The target was a lipocalin-like domain-containing protein from Phycisphaerae.

Target sequence: MKNTTISLLVPTLVFAILGGCQSGPGSTRHDHAAHADDANAARQLEQVKAMAGTWYLADAEDGDAPTAIYRVVANETAVEERLFPGQAKEMITMYFIDEGRLTLTHFCALGNQPTMGAVDGEPDEINFGFIGITDLASPTSQHMHEHTLEFHDDPDRVDSTWILWNDGAEAERRLFPLERRMVMTD

Starting minibinder sequence: MDEELSKKLNELVDEASKKSEYAFGYLVFMGPIENVRSIKRGLKTLIDKDLNVNPDDLSEEEAIEKLKAILEFIKSGASEEEFKKFIRKLFGQ

Co-folded model of the target and the binder:
Amino acid sequence: MKNTTISLLVPTLVFAILGGCQSGPGSTRHDHAAHADDANAARQLEQVKAMAGTWYLADAEDGDAPTAIYRVVANETAVEERLFPGQAKEMITMYFIDEGRLTLTHFCALGNQPTMGAVDGEPDEINFGFIGITDLASPTSQHMHEHTLEFHDDPDRVDSTWILWNDGAEAERRLFPLERRMVMTD
Amino acid sequence: MDEELSKKLNELVDEASKKSEYAFGYLVFMGPIENVRSIKRGLKTLIDKDLNVNPDDLSEEEAIEKLKAILEFIKSGASEEEFKKFIRKLFGQ
């Protein structure tokens, strides 16, 4: 006896063509990352604004000079940091939002001006990565390349780290464990 | 610490930091020298972590002497390699 398995013609070809080629999500993409970045940038700027005041090294004794002063400026759109205030090597960093990103420009004792931007990270820290620089003598010349602010549970405790590059690589890393203190007017 | 000594040490740091790119790299993060603690903190940034030395164990006089010796050595135009050798020798390595 012959077994004849009659294969039905492929009506499945018709269904495969219809079902597999349609896409809905590609036509309605929203940039949630850009929206999250805007809200995150505003939150991060508020964290830096909250640093307004006079900061000492955590182990500073009475009568020691402050290490940094933060001020809210420019109609609350920016924060000024003065590192080593009143000293010949005083350096100024401006924190502001540019195109939905918390951004800094650092006016360095090296005579150059690196610009850095915050990257996504944990709520208790802000990491600033390199964007560009002005007044760099050559691409391999010394400059500050990265910066980090680490926020403690105590709002009067923040760790500030600066990373110096030379020859296109990290050459030095300096942690400033900062403590905000009242400046008494005697 | 004597205010005149602090002024002299800060001037020496500034002068030494101008001698080379490596000297600036080590010294740019040295805050104002105000007391023995700031000197010892500065020494910690200048000493290779591989050395078995803790500047906190130095007397005030030793800490001042070590920092001055390092800064004068840099100011003399030492290379980074010579500087690293000097640090090792200065701390008995």

The structures and binding changes described here are a computational model's predictions, and none was observed in an experiment.

The first mutant carried two swaps in the binder, Gly25 to Tyr and Asn35 to Lys, and was predicted to weaken binding greatly. Gly25, in helix 2, had grazed the target's Gln142, Leu164 and Glu172, while Asn35, in the following loop, had hydrogen-bonded to the target's Asp64. The mutant could not be placed reliably, so its contacts were unknown. A tyrosine ring may have been too large for a spot occupied by glycine, which has no side chain. The starting sequence remained the working design.

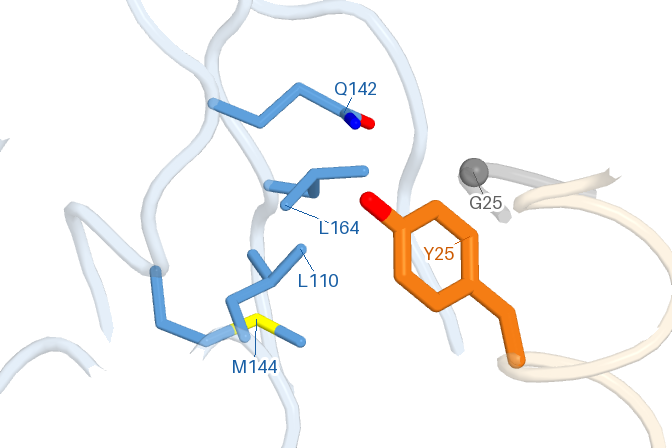
Gly25 to Tyr is overlaid on the earlier pose, with the old side chain gray, the new one orange, and target residues Leu110, Gln142, Met144 and Leu164 blue. Each close-up shows one of several predicted models, with close polar atoms joined by dashes; only those that persist from model to model count as bonds in the text.

With Phe24 to Glu and Gly31 to Arg, predicted affinity decreased sharply. The binder's Phe24, in helix 2, had rested against the target's Ala109 and Leu110, and loop residue Gly31 had lain just within reach of the target's Phe84 and Lys89. No dependable structure emerged. Glutamate may have suited the nonpolar patch poorly, or arginine may have crowded the loop and repelled the target's lysine. Neither swap was kept.

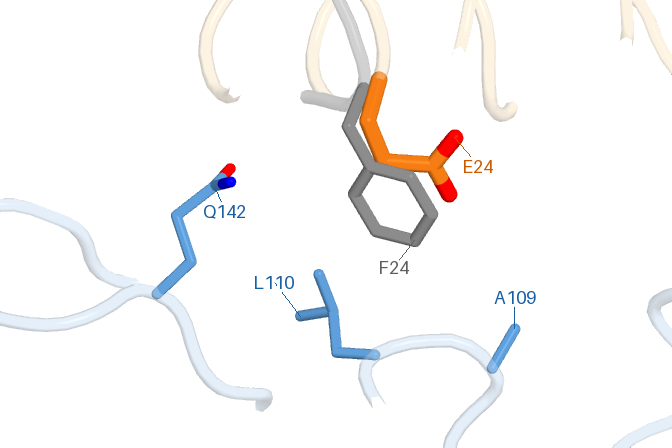
Phe24 to Glu is shown on the earlier pose beside the target's Ala109, Leu110 and Gln142.

Val28 to Ile left predicted affinity essentially unchanged. In helix 2, valine had packed against the target's Met144. Isoleucine, one carbon larger, kept that contact and also reached the target's Met91, Ala109 and Leu110. This hydrophobic surface apparently had room for either, but wider contact brought no clear predicted gain, and the working design kept valine.

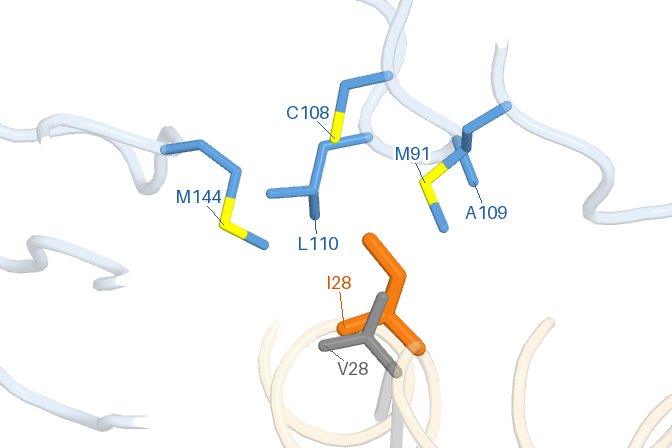
Val28 to Ile appears among the target's Met91, Cys108, Ala109, Leu110 and Met144.

The mutant combining Phe24 to Val with Lys44 to Glu was predicted to strengthen binding. Val24 still touched the target's Leu110, while packing against the target's Ala109 passed to the binder's Val28. Position 44, in helix 3, made no lasting target contact as either residue. Elsewhere, a backbone hydrogen bond to the target's Gln142 moved from the binder's Glu21 to Tyr22, and the binder's Arg37 traded a salt bridge with the target's Asp64 for one with Asp59. The smaller valine may have let the helix settle differently, although neither swap was tested alone. Both entered the working design.

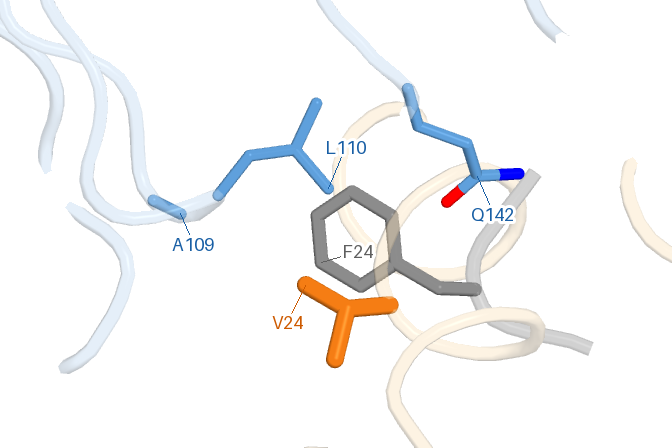
Phe24 to Val is shown with the target's Ala109, Leu110 and Gln142.

Glu34 to Gln together with Arg41 to Gly brought a large decrease in predicted affinity. The binder's loop residue Glu34 had hydrogen-bonded to the backbone of the target's Ala65, despite lying near the like-charged Asp64. Arg41, in helix 3, had leaned on the target's Leu57 and formed a salt bridge with its Asp59. The new arrangement was uncertain, but glycine could supply neither interaction and tends to destabilize helices, which may have outweighed any relief of repulsion. The pair was dropped.

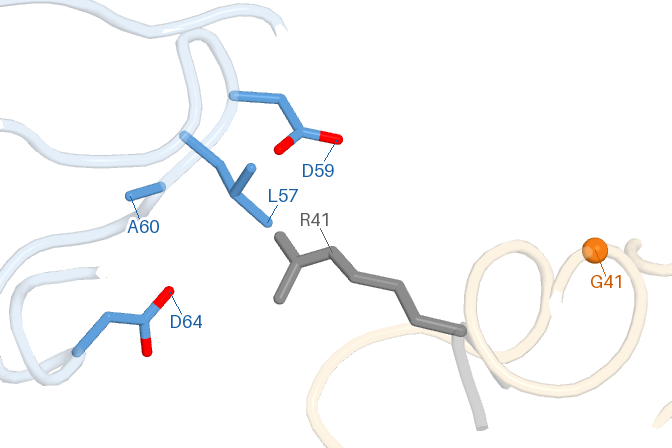
Arg41 to Gly is overlaid on the earlier pose near the target's Leu57, Asp59 and Asp64.

On its own, Pro32 to Leu was predicted to weaken binding severely and was discarded. The proline, in the loop after helix 2, had sat against the target's Gln87, and the mutant had no well-defined position on the target. Proline restricts the backbone, so it may have held this loop in a shape that leucine could not maintain.

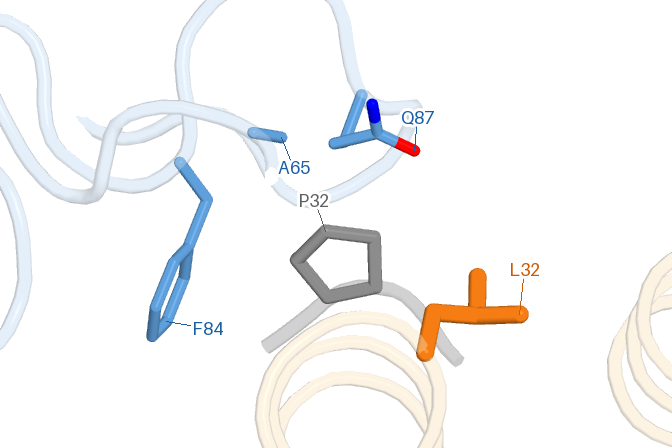
Pro32 to Leu is drawn on the earlier pose with the target's Ala65, Phe84 and Gln87.

Phe29 to Asp decreased predicted affinity steeply. From helix 2, the phenylalanine had nestled among the target's Met144, Trp162, Leu164, Glu172, Arg174 and Phe176. The aspartate's contacts could not be established, but a short, charged side chain would probably leave this largely hydrophobic site unfilled and be costly to bury. Phe29 stayed in the working design.

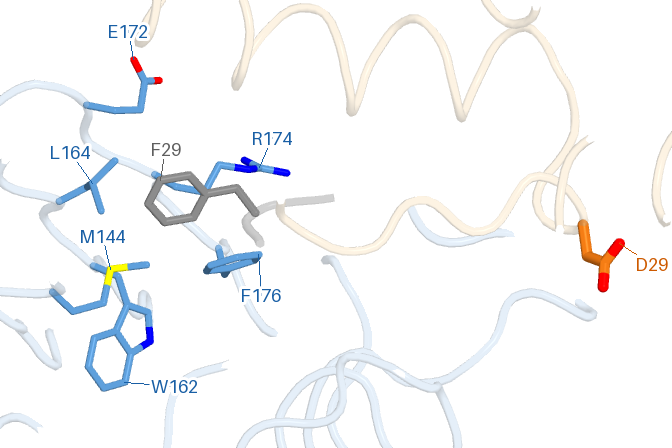
Phe29 to Asp is set on the earlier pose among the target's Met144, Trp162, Leu164 and Phe176.

The next mutant paired Arg41 to Thr with Glu80 to Leu and was predicted to weaken binding greatly. The binder's Glu80, in helix 5, had only brushed the target's Asn166, whereas Arg41 had engaged the target's Leu57 and Asp59. Without a trustworthy structure, losing arginine's reach and charge was the likelier explanation, though an unproven one. Both swaps were set aside.

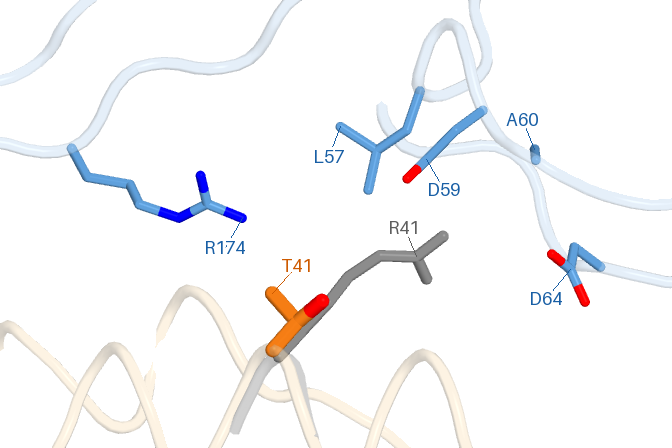
Arg41 to Thr is shown on the earlier pose near the target's Leu57, Asp59 and Arg174.

For Asn35 to Gln with Glu80 to Gln, predicted affinity decreased markedly, and neither was retained. The model could not settle on a complex. Glutamine has the same amide as asparagine on a longer chain, which might have misaligned the loop's hydrogen bond to the target's Asp64. An effect of removing the charge at binder position 80 could not be excluded.

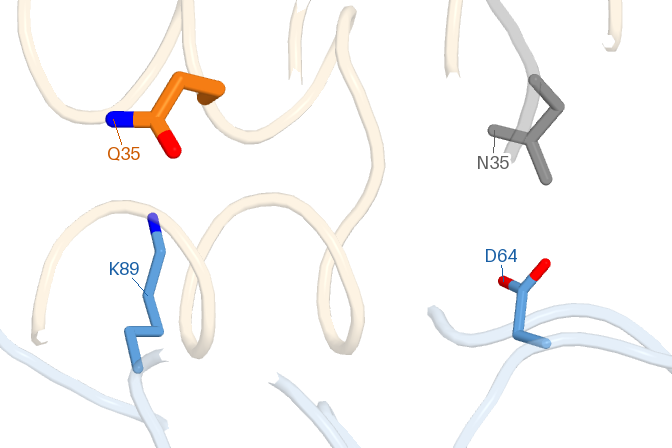
Asn35 to Gln is overlaid on the earlier pose beside the target's Asp64 and Lys89.

Combining Pro32 to Asp with Arg37 to His was predicted to weaken binding substantially. Arg37, in helix 3, had formed salt bridges with the target's Asp59 and Glu61, which the shorter, mostly neutral histidine would struggle to replace. The loop also lost its proline beside the target's Gln87. Either change could have been responsible, and the mutant's placement was too doubtful to interpret. The working design stood.

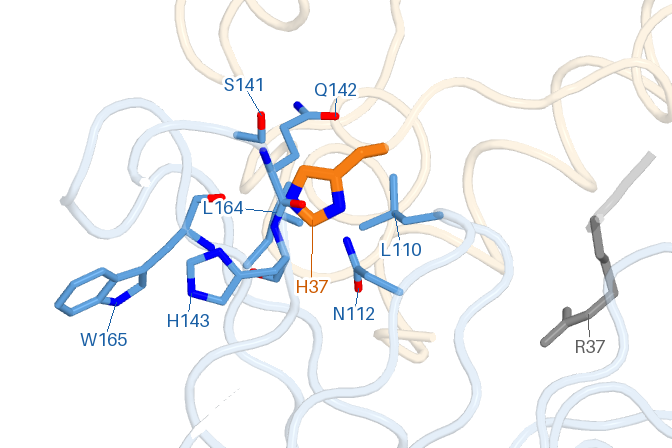
Arg37 to His is laid onto the earlier pose, with target residues including Leu110, Gln142, His143 and Leu164 drawn.

Tyr22 to Asn plus Arg41 to Lys produced a large decrease in predicted affinity and was not carried forward. The binder's loop residue Tyr22 had made a backbone hydrogen bond to the target's Gln142, which asparagine could in principle keep, and lysine preserved the positive charge that had paired with the target's Asp59. The old contacts thus offered no clear explanation, and the new ones were unreliable. Arginine's longer reach and forked tip may have mattered.

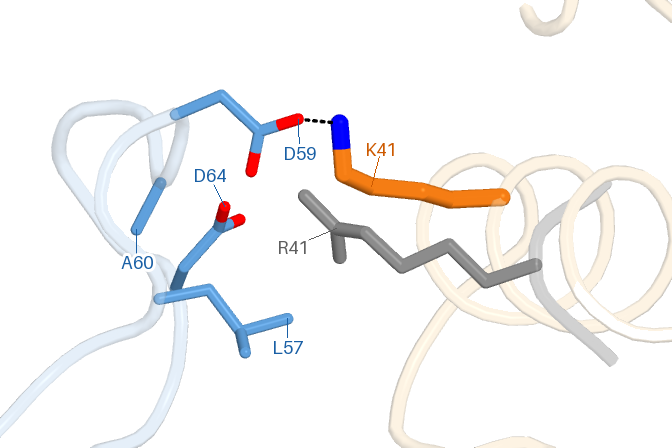
Arg41 to Lys is shown with the target's Leu57, Asp59, Ala60 and Asp64.

Met30 to Phe was predicted to weaken binding, though less drastically. This helix 2 residue had made a backbone hydrogen bond to the target's Lys89, a contact that did not explain a side-chain preference. No convincing pose was found, but a rigid ring may have fitted less easily than flexible methionine, which was retained.

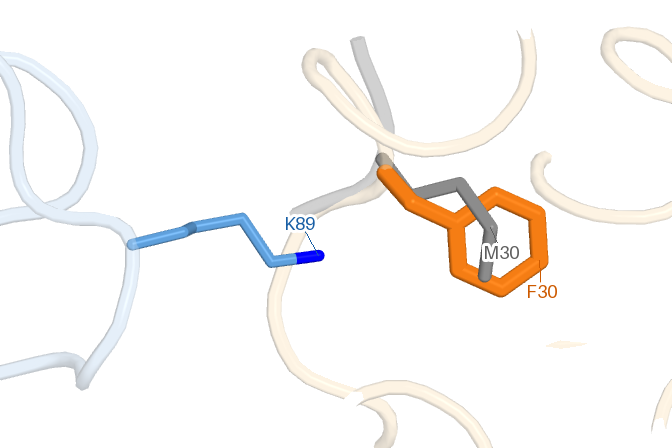
Met30 to Phe appears with the target's Lys89.

With Val24 to Lys and Phe29 to Met, predicted affinity increased greatly. Lys24 still packed against the target's Leu110, presumably through its hydrocarbon stem. Met29 kept contact with the target's Met144, Leu164, Glu172 and Arg174, gave up Trp162 and Phe176, and gained Arg173. The binder's Met29 and Met30 now made backbone hydrogen bonds to the target's Arg174, while those from the binder's Leu27 and Met30 to the target's Lys89 disappeared. The binder's Arg37 also switched from the target's Asp59 back to Asp64. Flexible methionine may have allowed helix 2 to reseat, but the gain belonged to the pair, and both joined the working design.

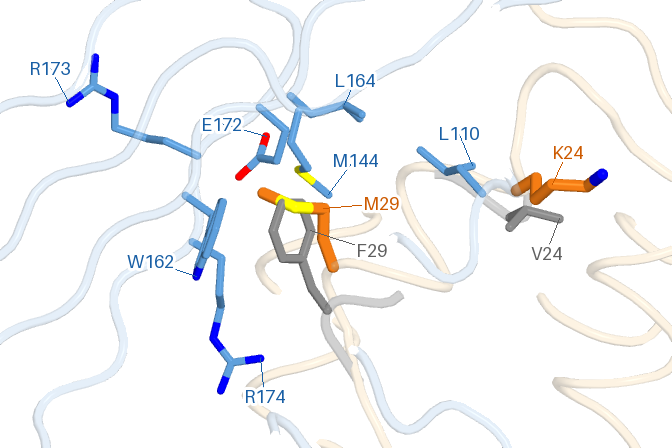
Phe29 to Met and Val24 to Lys are shown with the target's Leu110, Met144, Leu164, Arg173 and Arg174.

A mutant bearing Val13 to Gln and Pro32 to Trp was predicted to weaken binding sharply and was discarded. Val13, in helix 1, had scarcely reached the target's Lys89, while the binder's Pro32 had fitted against the target's Phe84 and Gln87. The new contacts were unresolved. As with leucine and aspartate, losing proline's constraint on the loop was a plausible cause.

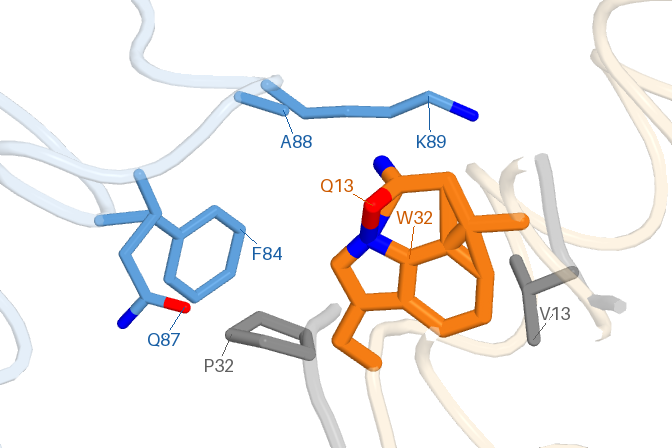
Pro32 to Trp and Val13 to Gln are overlaid on the earlier pose near the target's Phe84, Gln87 and Lys89.

Asp14 to Pro with Gly31 to Asp greatly decreased predicted affinity. The binder's Asp14 had formed a salt bridge with the target's Lys89, and proline removed that charge while risking a kink in helix 1. The binder's Gly31 had lightly touched the target's Phe84 and Arg174, where there may have been little room for a side chain. No reliable structure distinguished these possibilities, and neither swap was kept.

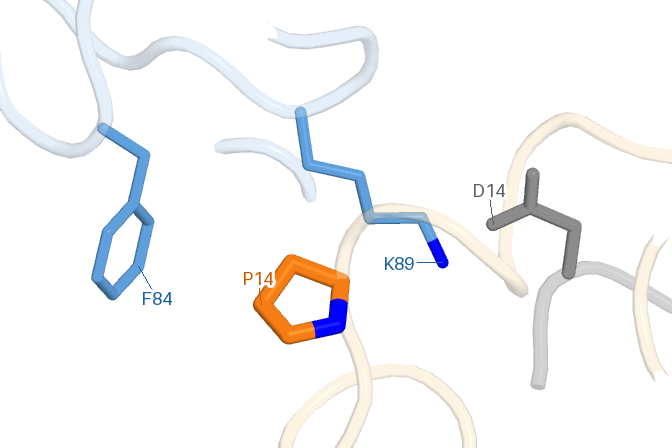
Asp14 to Pro is drawn on the earlier pose beside the target's Phe84 and Lys89.

Together, Met29 to Ala and Arg37 to Glu were predicted to weaken binding severely. The complex was poorly defined, but each swap had a likely cost. Alanine was probably too small to cover the target's Met144 and Leu164, and glutamate put a negative charge where arginine had paired with the target's Glu61 and Asp64. The working design was left as it was.

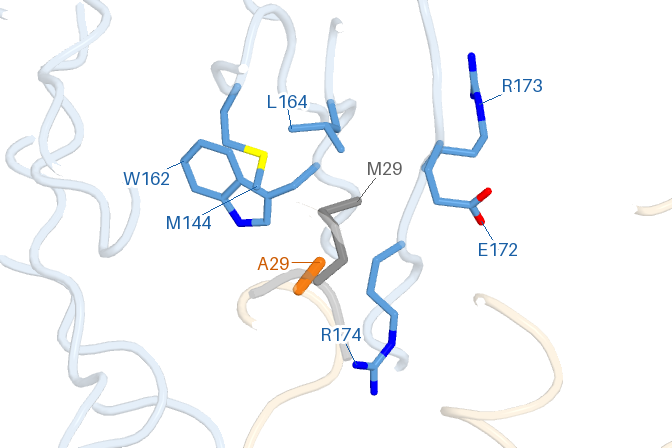
Met29 to Ala is set on the earlier pose among the target's Met144, Leu164, Glu172 and Arg174.

Thr45 to Ile increased predicted affinity. In helix 3, threonine had only skimmed the target's Glu172, whereas isoleucine packed against it. Even a charged residue has a nonpolar stem, and the larger hydrophobic side chain probably made better use of that surface. The swap was adopted.

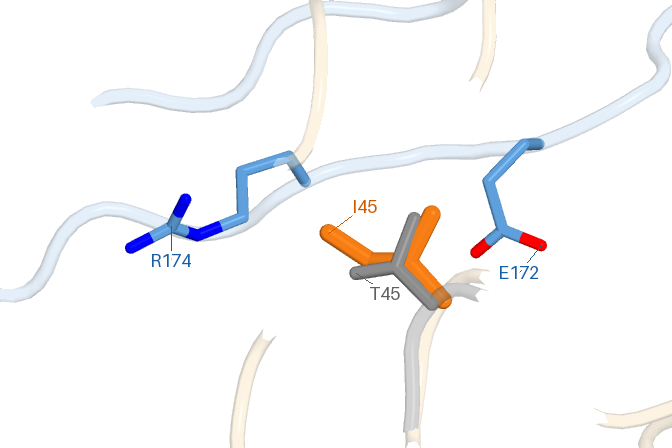
Thr45 to Ile is shown beside the target's Glu172 and Arg174.

The best design overall carried Phe24 to Lys, Phe29 to Met, Lys44 to Glu and Thr45 to Ile. Its predicted affinity was far above that of the start, and its interface was modelled with confidence.

Final sequence: MDEELSKKLNELVDEASKKSEYAKGYLVMMGPIENVRSIKRGLEILIDKDLNVNPDDLSEEEAIEKLKAILEFIKSGASEEEFKKFIRKLFGQ

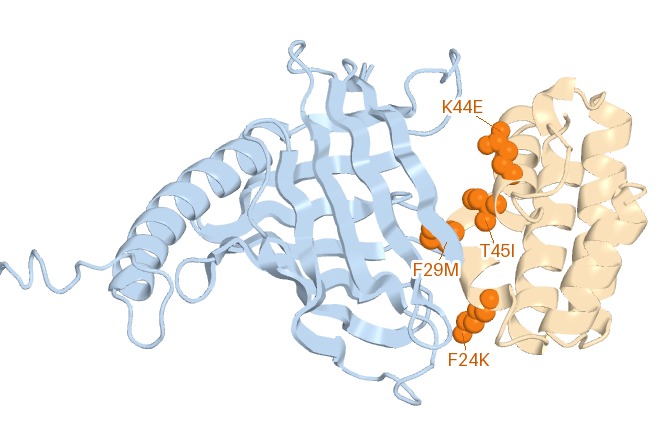
The whole final complex is shown with the target pale blue, the binder pale orange, and side chains that differ from the start as orange spheres.

Against this target, the predictions favored a binder whose helix 2 covered the nonpolar surface around the target's Leu110, Met144 and Leu164. Binder position 28 accepted valine or isoleucine, and position 29 appeared to need a sizeable hydrophobic side chain, with Met29 alongside Lys24 the best combination tried. In the binder's loop, the predictions favored Pro32 against the target's Phe84 and Gln87. In helix 3, they favored Arg37 and Arg41 facing the target's acidic Asp59, Glu61 and Asp64, and nonpolar Ile45 against its Glu172.

The clearest binder changes to avoid were aspartate at 29, leucine at 32 and, less strongly, phenylalanine at 30. Paired swaps also argued, with less certainty, against glutamate at 24, proline at 14, side chains on Gly25 or Gly31, and even conservative replacements for Asn35 or Arg41.